Side-chain swaps in a minibinder against a nucleotidyl transferase domain protein

The target is the polymerase nucleotidyl transferase domain-containing protein from Actinomycetes bacterium.

Target sequence: MKNKLEELKVERVTIIELAKKHKAFNVAVFGSVARGNENSKSDIDFLVDFELGASLIDQAALRIDLCELLETEIDLISRKALRASDRNILQDAIYI

Starting binder: SAIEEIARYVKEEFGDVDLYLGDDDDDDDDDDENPEELNRKVTKAITKYFKENPDVLEEALKA

The predicted pose of the binder on its target:
Amino acid sequence: MKNKLEELKVERVTIIELAKKHKAFNVAVFGSVARGNENSKSDIDFLVDFELGASLIDQAALRIDLCELLETEIDLISRKALRASDRNILQDAIYI
Amino acid sequence: SAIEEIARYVKEEFGDVDLYLGDDDDDDDDDDENPEELNRKVTKAITKYFKENPDVLEEALKA
Repeated sequence: MKNKLEELKVERVTIIELAKKHKAFNVAVFGSVARGNENSKSDIDFLVDFELGASLIDQAALRIDLCELLETEIDLISRKALRASDRNILQDAIYI
Repeated sequence: SAIEEIARYVKEEFGDVDLYLGDDDDDDDDDDENPEELNRKVTKAITKYFKENPDVLEEALKA
């Protein structure tokens, strides 16, 4: 039985390639998957950086690609979009 | 074009929204708005639009 964090490790190279395709890098996981308390219905919460010139279109397309790859709901947040009150997310993040 | 179509859709739903991520280093002063929450709503709307219009997604990625 695999948890979602193990599945991310198996798919690491593909995830990085999909991110690069959409101008993203520094891919990390946070939330329940990073804490190890997810269930089969939990979202996978990704935290990424985007290159200069990326748009919300790239973010949406990456979300769609990851959802198809991992067959689960994806929540994807740009690291630059975090506010000071959300900085605890960075401490939970597990980098791919 | 697909990008203009998406921009028009977003403007109607959310007003003037900056679609670019990682841009705008000269804007150190954020408004009182919560821009991260707005970006999440906009991204979800764009995702829904692409699911309903998959040929628009393909055209936008080519641009």

All structures and binding outcomes here are computed predictions, and none comes from an experiment.

1. The first mutant puts phenylalanine in place of Leu19, proline in place of Asp26, arginine in place of Lys44 and serine in place of Thr47. In the starting binder, Leu19 touches target Leu56, Lys44 grazes target Arg63, Thr47 meets target Ile64, and Asp26 has no steady partner. On a budget that covers only improvements, do these swaps qualify?

Prediction: They qualify; computed binding rises greatly, and this mutant becomes the reference, the design on which further swaps are made. Phe19 spreads across target Ser55, Leu56 and Ile57. Arg44 forms salt bridges with target Asp43, Glu73 and Asp75, and Ser47 hydrogen-bonds to the backbone of target Ala60. Arginine's long reach and broad charged tip plausibly suit that acidic cluster, though no swap can be credited alone.

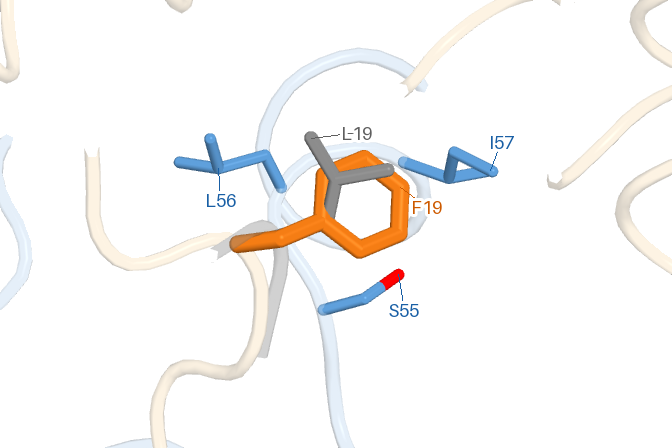
Phenylalanine in place of Leu19 beside target Ser55, Leu56 and Ile57, with the old side chain gray, the new one orange and target residues blue. These views use one predicted model apiece and draw its polar contacts as dashes; a bond that most other predictions lack is treated as absent in the text.

2. Binder Arg40 pairs with target Asp45 and Asp75, Lys51 lies near the like-charged target Arg63, and Ala60 touches target Ile57. Would leucine in place of Arg40, aspartate in place of Lys51 and glutamine in place of Ala60 make the binder better?

Prediction: Probably not; it looks far worse, and no reliable binding arrangement emerges. Leucine cannot pair with aspartates, which may be part of the cost.

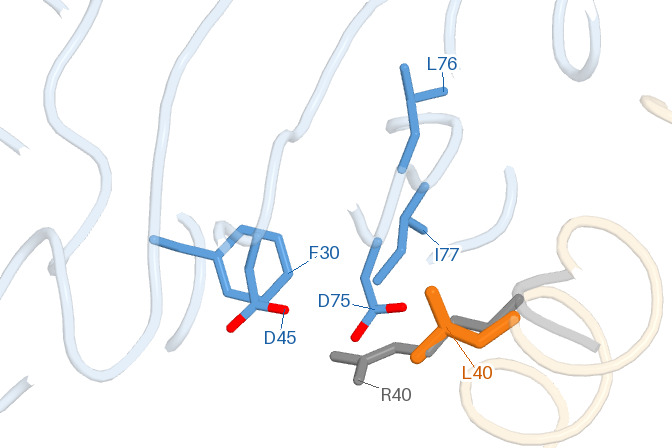
Leucine in place of Arg40, near target Asp45, Asp75 and Ile77.

3. Binder Asp23 grazes target Lys80, while Glu36 rests on target Ile77 and Leu82 and shares a backbone hydrogen bond with target Ala81. Do arginine in place of Asp23 and asparagine in place of Glu36 weaken or strengthen binding?

Prediction: They weaken modelled binding greatly. Arg23 finds no steady partner, Asn36 keeps only target Ile77, and binder Asn39 and Arg40 also lose contacts. The shorter asparagine may unsettle the start of the second helix.

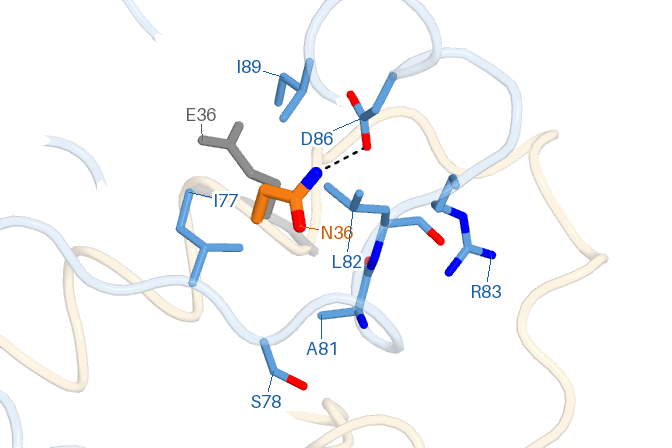
Asparagine in place of Glu36, near target Ile77, Ala81 and Leu82.

4. Binder Asn39 hydrogen-bonds to target Gln59 and the backbone of target Ser78, and Leu61 touches target Ala61. Could phenylalanine in place of Asn39 and glutamine in place of Leu61 give a tighter hold?

Prediction: No, a looser hold is expected. Phe39 lies against target Leu56 and Ala81, and Gln61 only skims the surface. The ring's nonpolar contact probably does not repay the lost hydrogen bonds, although either swap could be responsible.

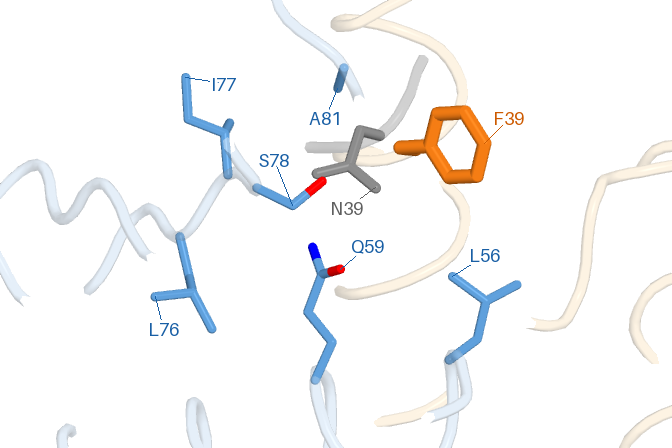
Phenylalanine in place of Asn39, near target Leu56, Gln59, Ser78 and Ala81.

5. Binder Asp23 brushes target Lys80, and Arg44 engages the target's acidic cluster. Are glycine in place of Asp23 and lysine in place of Arg44 likely to strengthen binding?

Prediction: No, they probably weaken it severely, leaving the binder's placement uncertain. Lysine makes none of arginine's salt bridges in the starting design, suggesting that positive charge alone is insufficient here. Glycine may also slacken the loop.

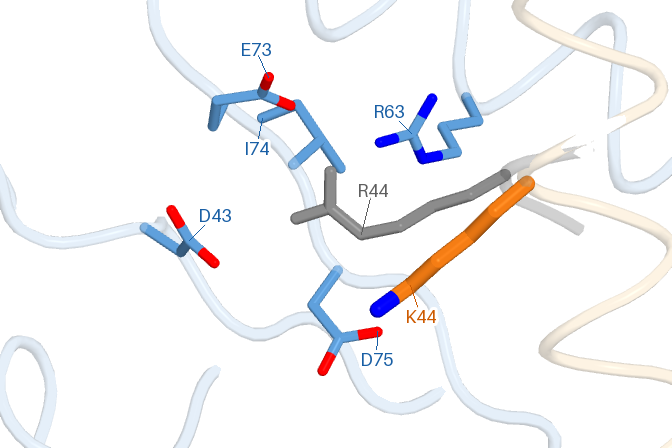
Lysine in place of Arg44, near target Asp43, Arg63, Glu73 and Asp75.

6. Binder Val17 and Asp25 lightly touch target Leu56 and Lys80 respectively, and binder Ala60 sits against target Ile57. If only better binders are worth making, does a mutant with alanine in place of Val17, glutamine in place of Asp25 and leucine in place of Ala60 qualify?

Prediction: It doesn't; predicted binding drops sharply. Leucine might crowd a spot that fits alanine, but there is no dependable structure to confirm this.

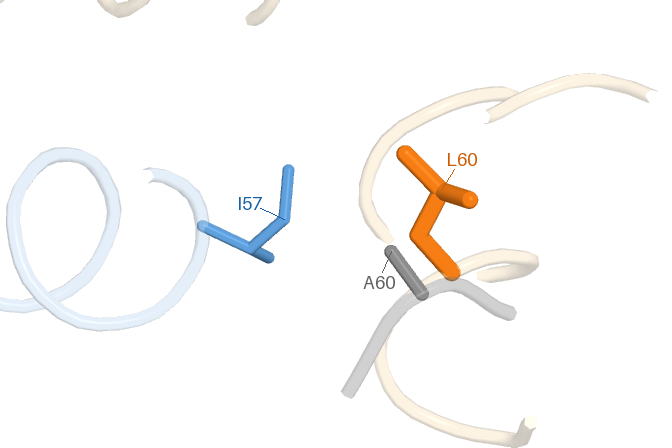
Leucine in place of binder Ala60, beside target Ile57.

7. Ile6, in the binder's first helix, contacts target Ile57, and loop residue Asn34 skims target Arg83 and Asp86. Would phenylalanine in place of Ile6 and tyrosine in place of Asn34 improve the binder?

Prediction: Probably not; it looks worse. Phe6 still meets target Ile57, while Tyr34 only grazes target Leu56 and Ala81. Binder Ile3 loses target Ile57 and binder Thr43 loses target Ala60, so the added bulk may disturb the surrounding fit.

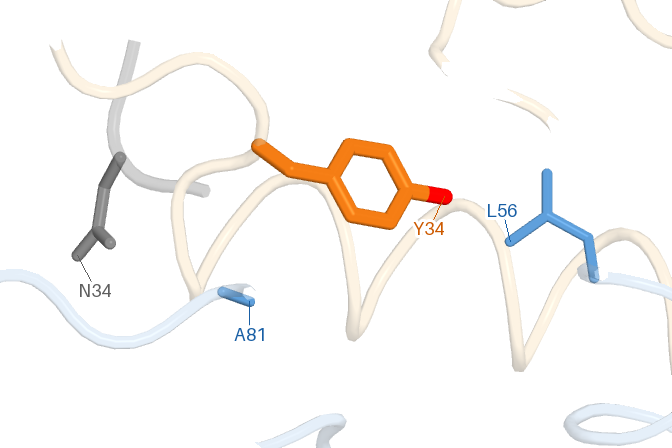
Tyrosine in place of Asn34, near target Leu56 and Ala81, with the old binder laid onto the new pose.

8. This mutant has lysine in place of Leu21, glutamine in place of Glu33, aspartate in place of Ser47 and valine in place of Leu61. In the reference, Leu21 nestles among target Phe50, Ala54, Ser55, Leu56 and Gln59. Glu33 and Ser47 hydrogen-bond to target Arg83 and Ala60 respectively, and Leu61 touches target Ala61. Does binding weaken or strengthen?

Prediction: It weakens greatly in the calculation, which yields no trustworthy complex. A likely cause is the cost of burying charges at binder positions 21 and 47 against largely nonpolar surface.

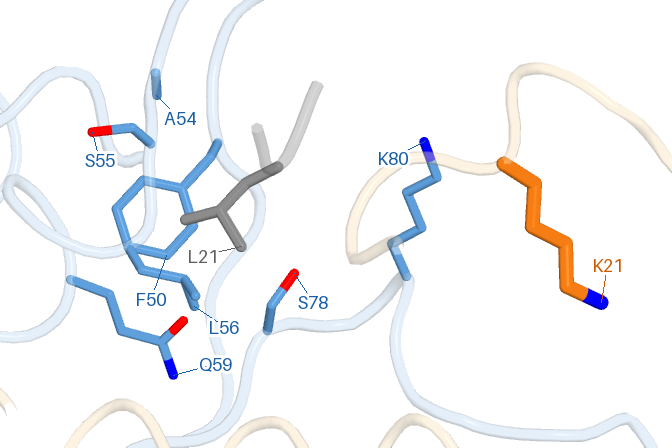
Lysine in place of Leu21, near target Phe50, Ala54 and Leu56, with the mutant laid onto the earlier design's pose.

9. Binder Asp30 brushes target Arg83, Asn39 bonds to target Gln59 and Ser78, and Arg44 pairs with the acidic cluster. Could glutamate in place of Asp30, valine in place of Asn39 and glutamate in place of Arg44 tighten the hold?

Prediction: No, the modelled hold is far looser, with no settled arrangement. Glu44 would presumably be repelled by the target's acids, and valine's side chain cannot make asparagine's hydrogen bonds.

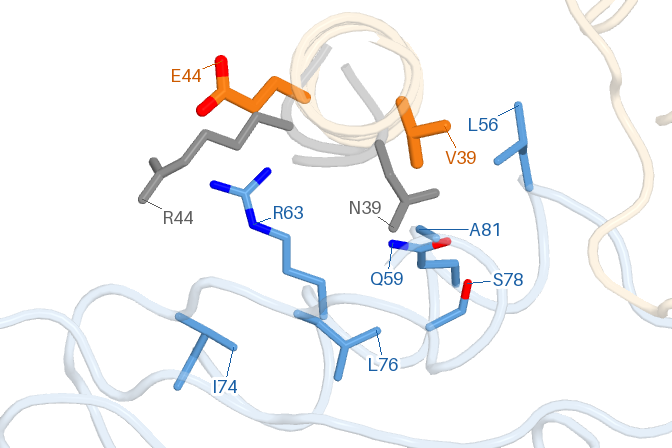
Glutamate in place of Arg44 and valine in place of Asn39, near target Gln59, Arg63 and Ser78.

10. Binder Asp24 hardly reaches target Lys80, and Glu36 contacts target Ile77, Ala81 and Leu82. Are isoleucine in place of Asp24 and lysine in place of Glu36 likely to strengthen binding?

Prediction: Yes, stronger binding is expected, and both swaps join the reference. Ile24 rests on target Lys80 and Ala81. Lys36 keeps the old partners, reaches target Ile89 and forms a salt bridge with target Asp86, while binder Pro26 settles against target Ala81, Leu82 and Arg83. Broader packing and a better charge match may both contribute.

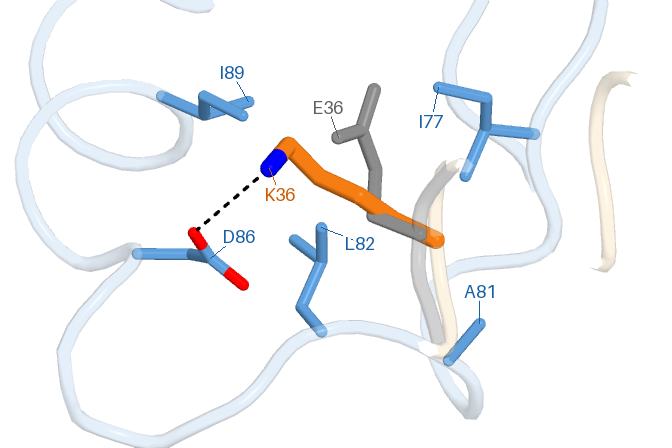
Lysine in place of Glu36, near target Ile77, Leu82, Asp86 and Ile89.

11. Binder Pro26 now lies along target Lys80 through Arg83, Glu33 grazes target Arg83, and Leu61 meets target His22. With funds only for gains, does a mutant with arginine in place of Pro26, lysine in place of Glu33 and glutamine in place of Leu61 qualify?

Prediction: It doesn't; computed binding goes down. Arg26 hydrogen-bonds to the backbone of target Leu82 but loses proline's packing, and Lys33 and Gln61 touch little or nothing. Binder Lys36 and Arg40 each lose a salt bridge. Proline's rigid ring may help keep this region seated.

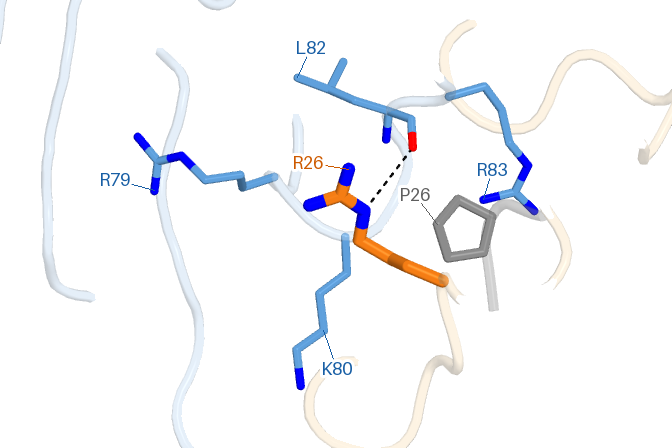
Arginine in place of Pro26, near target Lys80, Leu82 and Arg83, with the old binder laid onto the new pose.

12. Consider threonine in place of Ile24, alanine in place of Asp32, glutamate in place of Pro35 and methionine in place of Leu61. In the reference, Ile24 contacts target Lys80 and Ala81, Pro35 meets target Arg83, Leu61 meets target His22, and Asp32 has no steady partner. Would this make a better binder?

Prediction: Probably not; it looks worse. Met61 retains target His22, Glu35 meets target Ala81 and Ala32 skims target Arg83. Thr24, however, scarcely reaches the target, and binder Pro26 loses much of its contact, which suggests a less well seated loop.

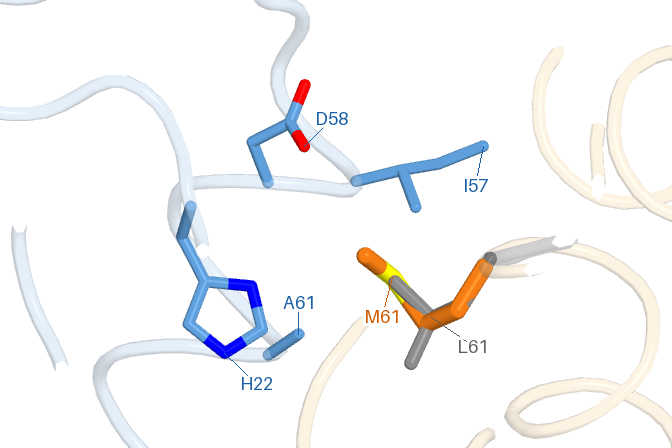
Methionine in place of Leu61, near target His22, Ile57 and Ala61.

13. Along the binder's second helix, Arg40 and Arg44 pair with target acids, Val42 touches target Leu56, and Thr43 hydrogen-bonds to target Gln59. Do threonine in place of Arg40, glutamate in place of Val42, isoleucine in place of Thr43 and tyrosine in place of Arg44 weaken or strengthen binding?

Prediction: They weaken predicted binding drastically, and the binder cannot be placed reliably. Removing both positive charges and a hydrogen-bonding hydroxyl, while setting an acid beside a leucine, probably mismatches this whole face.

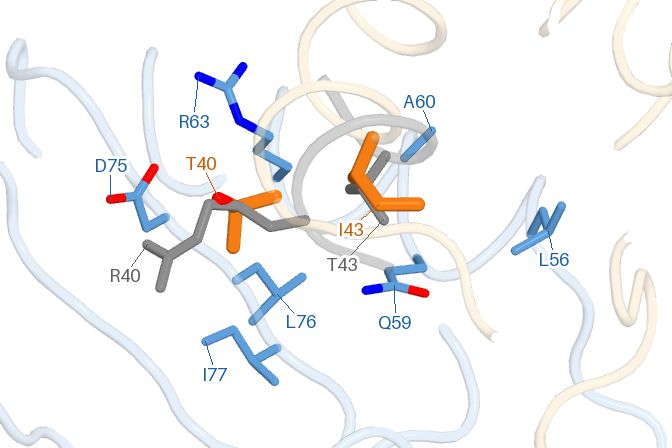
Isoleucine in place of Thr43 and threonine in place of Arg40, near target Gln59, Arg63, Asp75 and Ile77.

14. Binder Asp18 brushes target Leu56, Gly22 brushes target Ala54 and Lys80, and Ala63 makes no lasting contact. Could proline in place of Asp18, aspartate in place of Gly22 and glutamine in place of Ala63 give a tighter hold?

Prediction: Yes, a tighter hold is predicted, and all three swaps enter the reference. Asp22 lies against target Leu52 and hydrogen-bonds to the backbone of target Gly53. Pro18 and Gln63 add no contacts, and binder Phe19 loses its packing against target Leu56. The new hydrogen bond and a stiffer loop are plausible explanations, though their effects cannot be separated.

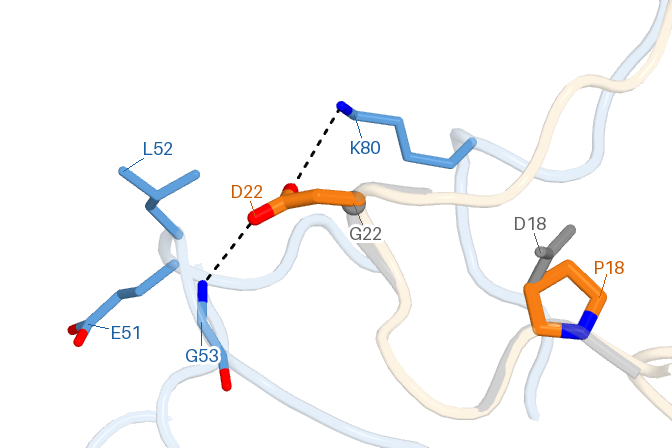
Aspartate in place of Gly22 and proline in place of Asp18, with target Glu51, Leu52, Gly53 and Lys80.

15. Binder Phe19 covers target Ser55 and Ile57, while Ile24 and Pro26 together line target Lys80 through Arg83. Are alanine in place of Phe19, aspartate in place of Ile24 and glycine in place of Pro26 likely to strengthen binding?

Prediction: No, they probably weaken it greatly. Ala19 keeps only the backbone bond to target Leu56, Asp24 just grazes target Lys80, and Gly26 has no steady partner. Binder Lys36 also loses its salt bridge. The loop appears to need its nonpolar side chains as well as its backbone bonds.

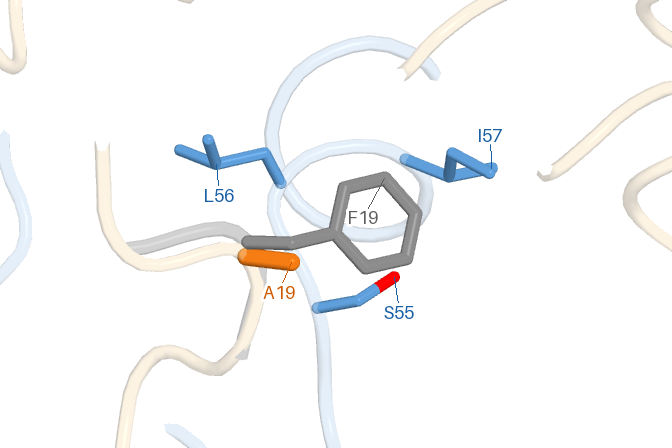
Alanine in place of Phe19, beside target Ser55, Leu56 and Ile57.

16. This mutant carries aspartate in place of Pro26, glutamine in place of Thr43, alanine in place of Ser47 and phenylalanine in place of Lys51. In the reference, Pro26 lines target Ala81 through Arg83, Thr43 and Ser47 hydrogen-bond to target Gln59 and Ala60 respectively, and Lys51 touches target Ile64. Does it qualify for a budget reserved for improvements?

Prediction: It doesn't; expected binding falls steeply. Asp26 and Phe51 make little or no contact, and Ala47 keeps target Ile64 without the hydrogen bond. Gln43 bonds instead to the backbone of target Leu76, which apparently cannot offset the combined losses.

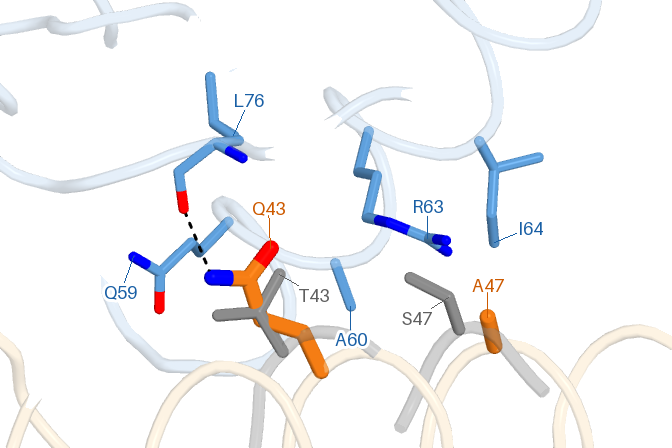
Glutamine in place of Thr43 and alanine in place of Ser47, near target Gln59, Ala60, Ile64 and Leu76.

17. Binder Pro26 rests on the target loop around Leu82, Arg44 engages the acidic cluster, Ala60 meets target Ile57, and Asn34 has no steady partner. Would glutamate in place of both Pro26 and Asn34, leucine in place of Arg44 and phenylalanine in place of Ala60 make the binder better?

Prediction: Probably not; it looks far worse, with no credible bound structure. Losing arginine's salt bridges and proline's packing is a reasonable explanation, and Phe60 may add crowding.

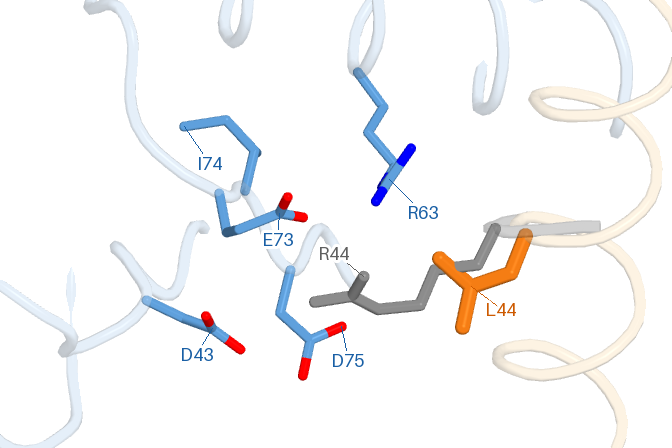
Leucine in place of Arg44, near target Asp43, Glu73 and Asp75.

18. Neither Asp28 nor Asn34 in the binder's loop touches the target steadily. Do lysine in place of Asp28 and serine in place of Asn34 weaken or strengthen binding?

Prediction: Neither; computed binding is about steady, and the reference stays as it is. Lys28 makes a backbone hydrogen bond with target Arg83, which Ser34 grazes. Meanwhile binder Pro26 loses target Leu82, and Lys36 loses its salt bridge to target Asp86. Gains and losses may cancel, or these particular contacts may matter little.

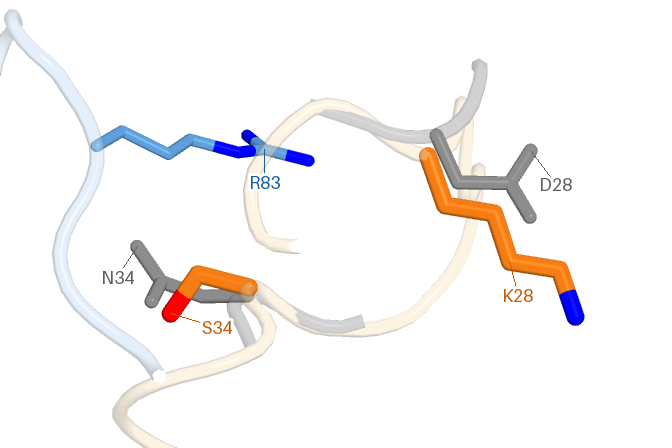
Lysine in place of Asp28 and serine in place of Asn34, near target Arg83.

19. Take leucine in place of Phe19, asparagine in place of Arg44, lysine in place of Ile46 and tyrosine in place of Leu61. In the reference, Phe19 covers target Ser55 and Ile57, Arg44 pairs with the acidic cluster, Ile46 sits on target Leu56 and Ala60, and Leu61 skims target His22, Ile57 and Ala61. Could these swaps tighten the hold?

Prediction: No, the expected hold is far looser, and the binder's position is unresolved. The mutant probably gives up the salt bridges while pushing a charge into nonpolar surface.

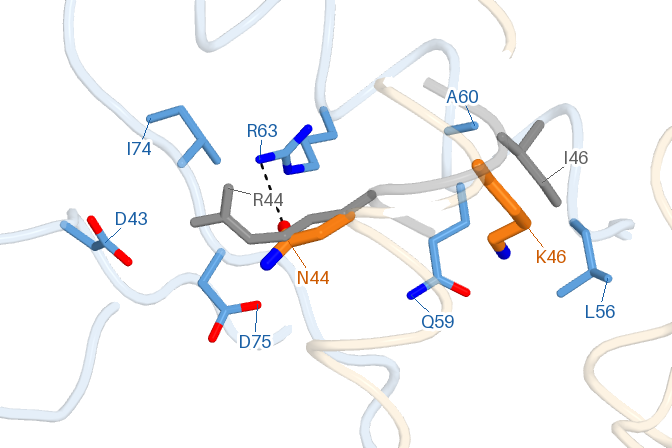
Asparagine in place of Arg44 and lysine in place of Ile46, near target Asp43, Leu56, Ala60 and Asp75.

The best design overall is mutant 14, which combines the swaps of mutants 1, 10 and 14 and is predicted to bind far better than the starting binder.

Final sequence: SAIEEIARYVKEEFGDVPFYLDDIDPDDDDDDENPKELNRKVTRAISKYFKENPDVLEEALKQ

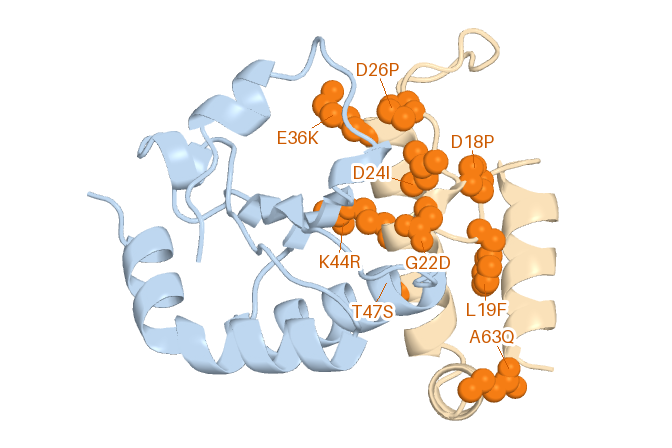
The whole final complex, with the target pale blue, the binder pale orange and side chains that differ from the start as orange spheres.

What does this target want from a binder? Every mutant carries several swaps, so preferences at single positions are inferences. The predictions favor nonpolar cover for the target helix bearing Leu56, Ile57, Ala60 and Ile64, supplied by binder Ile3, Ile6, Phe19, Leu21, Val42, Ile46, Phe50 and a small Ala60. Alongside it they favor compact, neutral hydrogen-bonding side chains: binder Asn39 and Thr43 for target Gln59, and Ser47 for the backbone of target Ala60.

Opposite target Asp43, Glu73 and Asp75, the predictions favor arginine at binder position 44, with Arg40 nearby. Lysine at position 36 offers both a long nonpolar stem and a charge suited to target Asp86. In the binder's loop, they favor backbone bonds from Phe19 and Leu21, Asp22 reaching target Gly53, and Ile24 and Pro26 lying along target Lys80 through Arg83.

They disfavor mutants that replace either arginine, strip the loop of its nonpolar side chains, put charges at binder positions 21, 42, 46 or 47, make position 39 nonpolar, or add bulk at positions 6 and 60.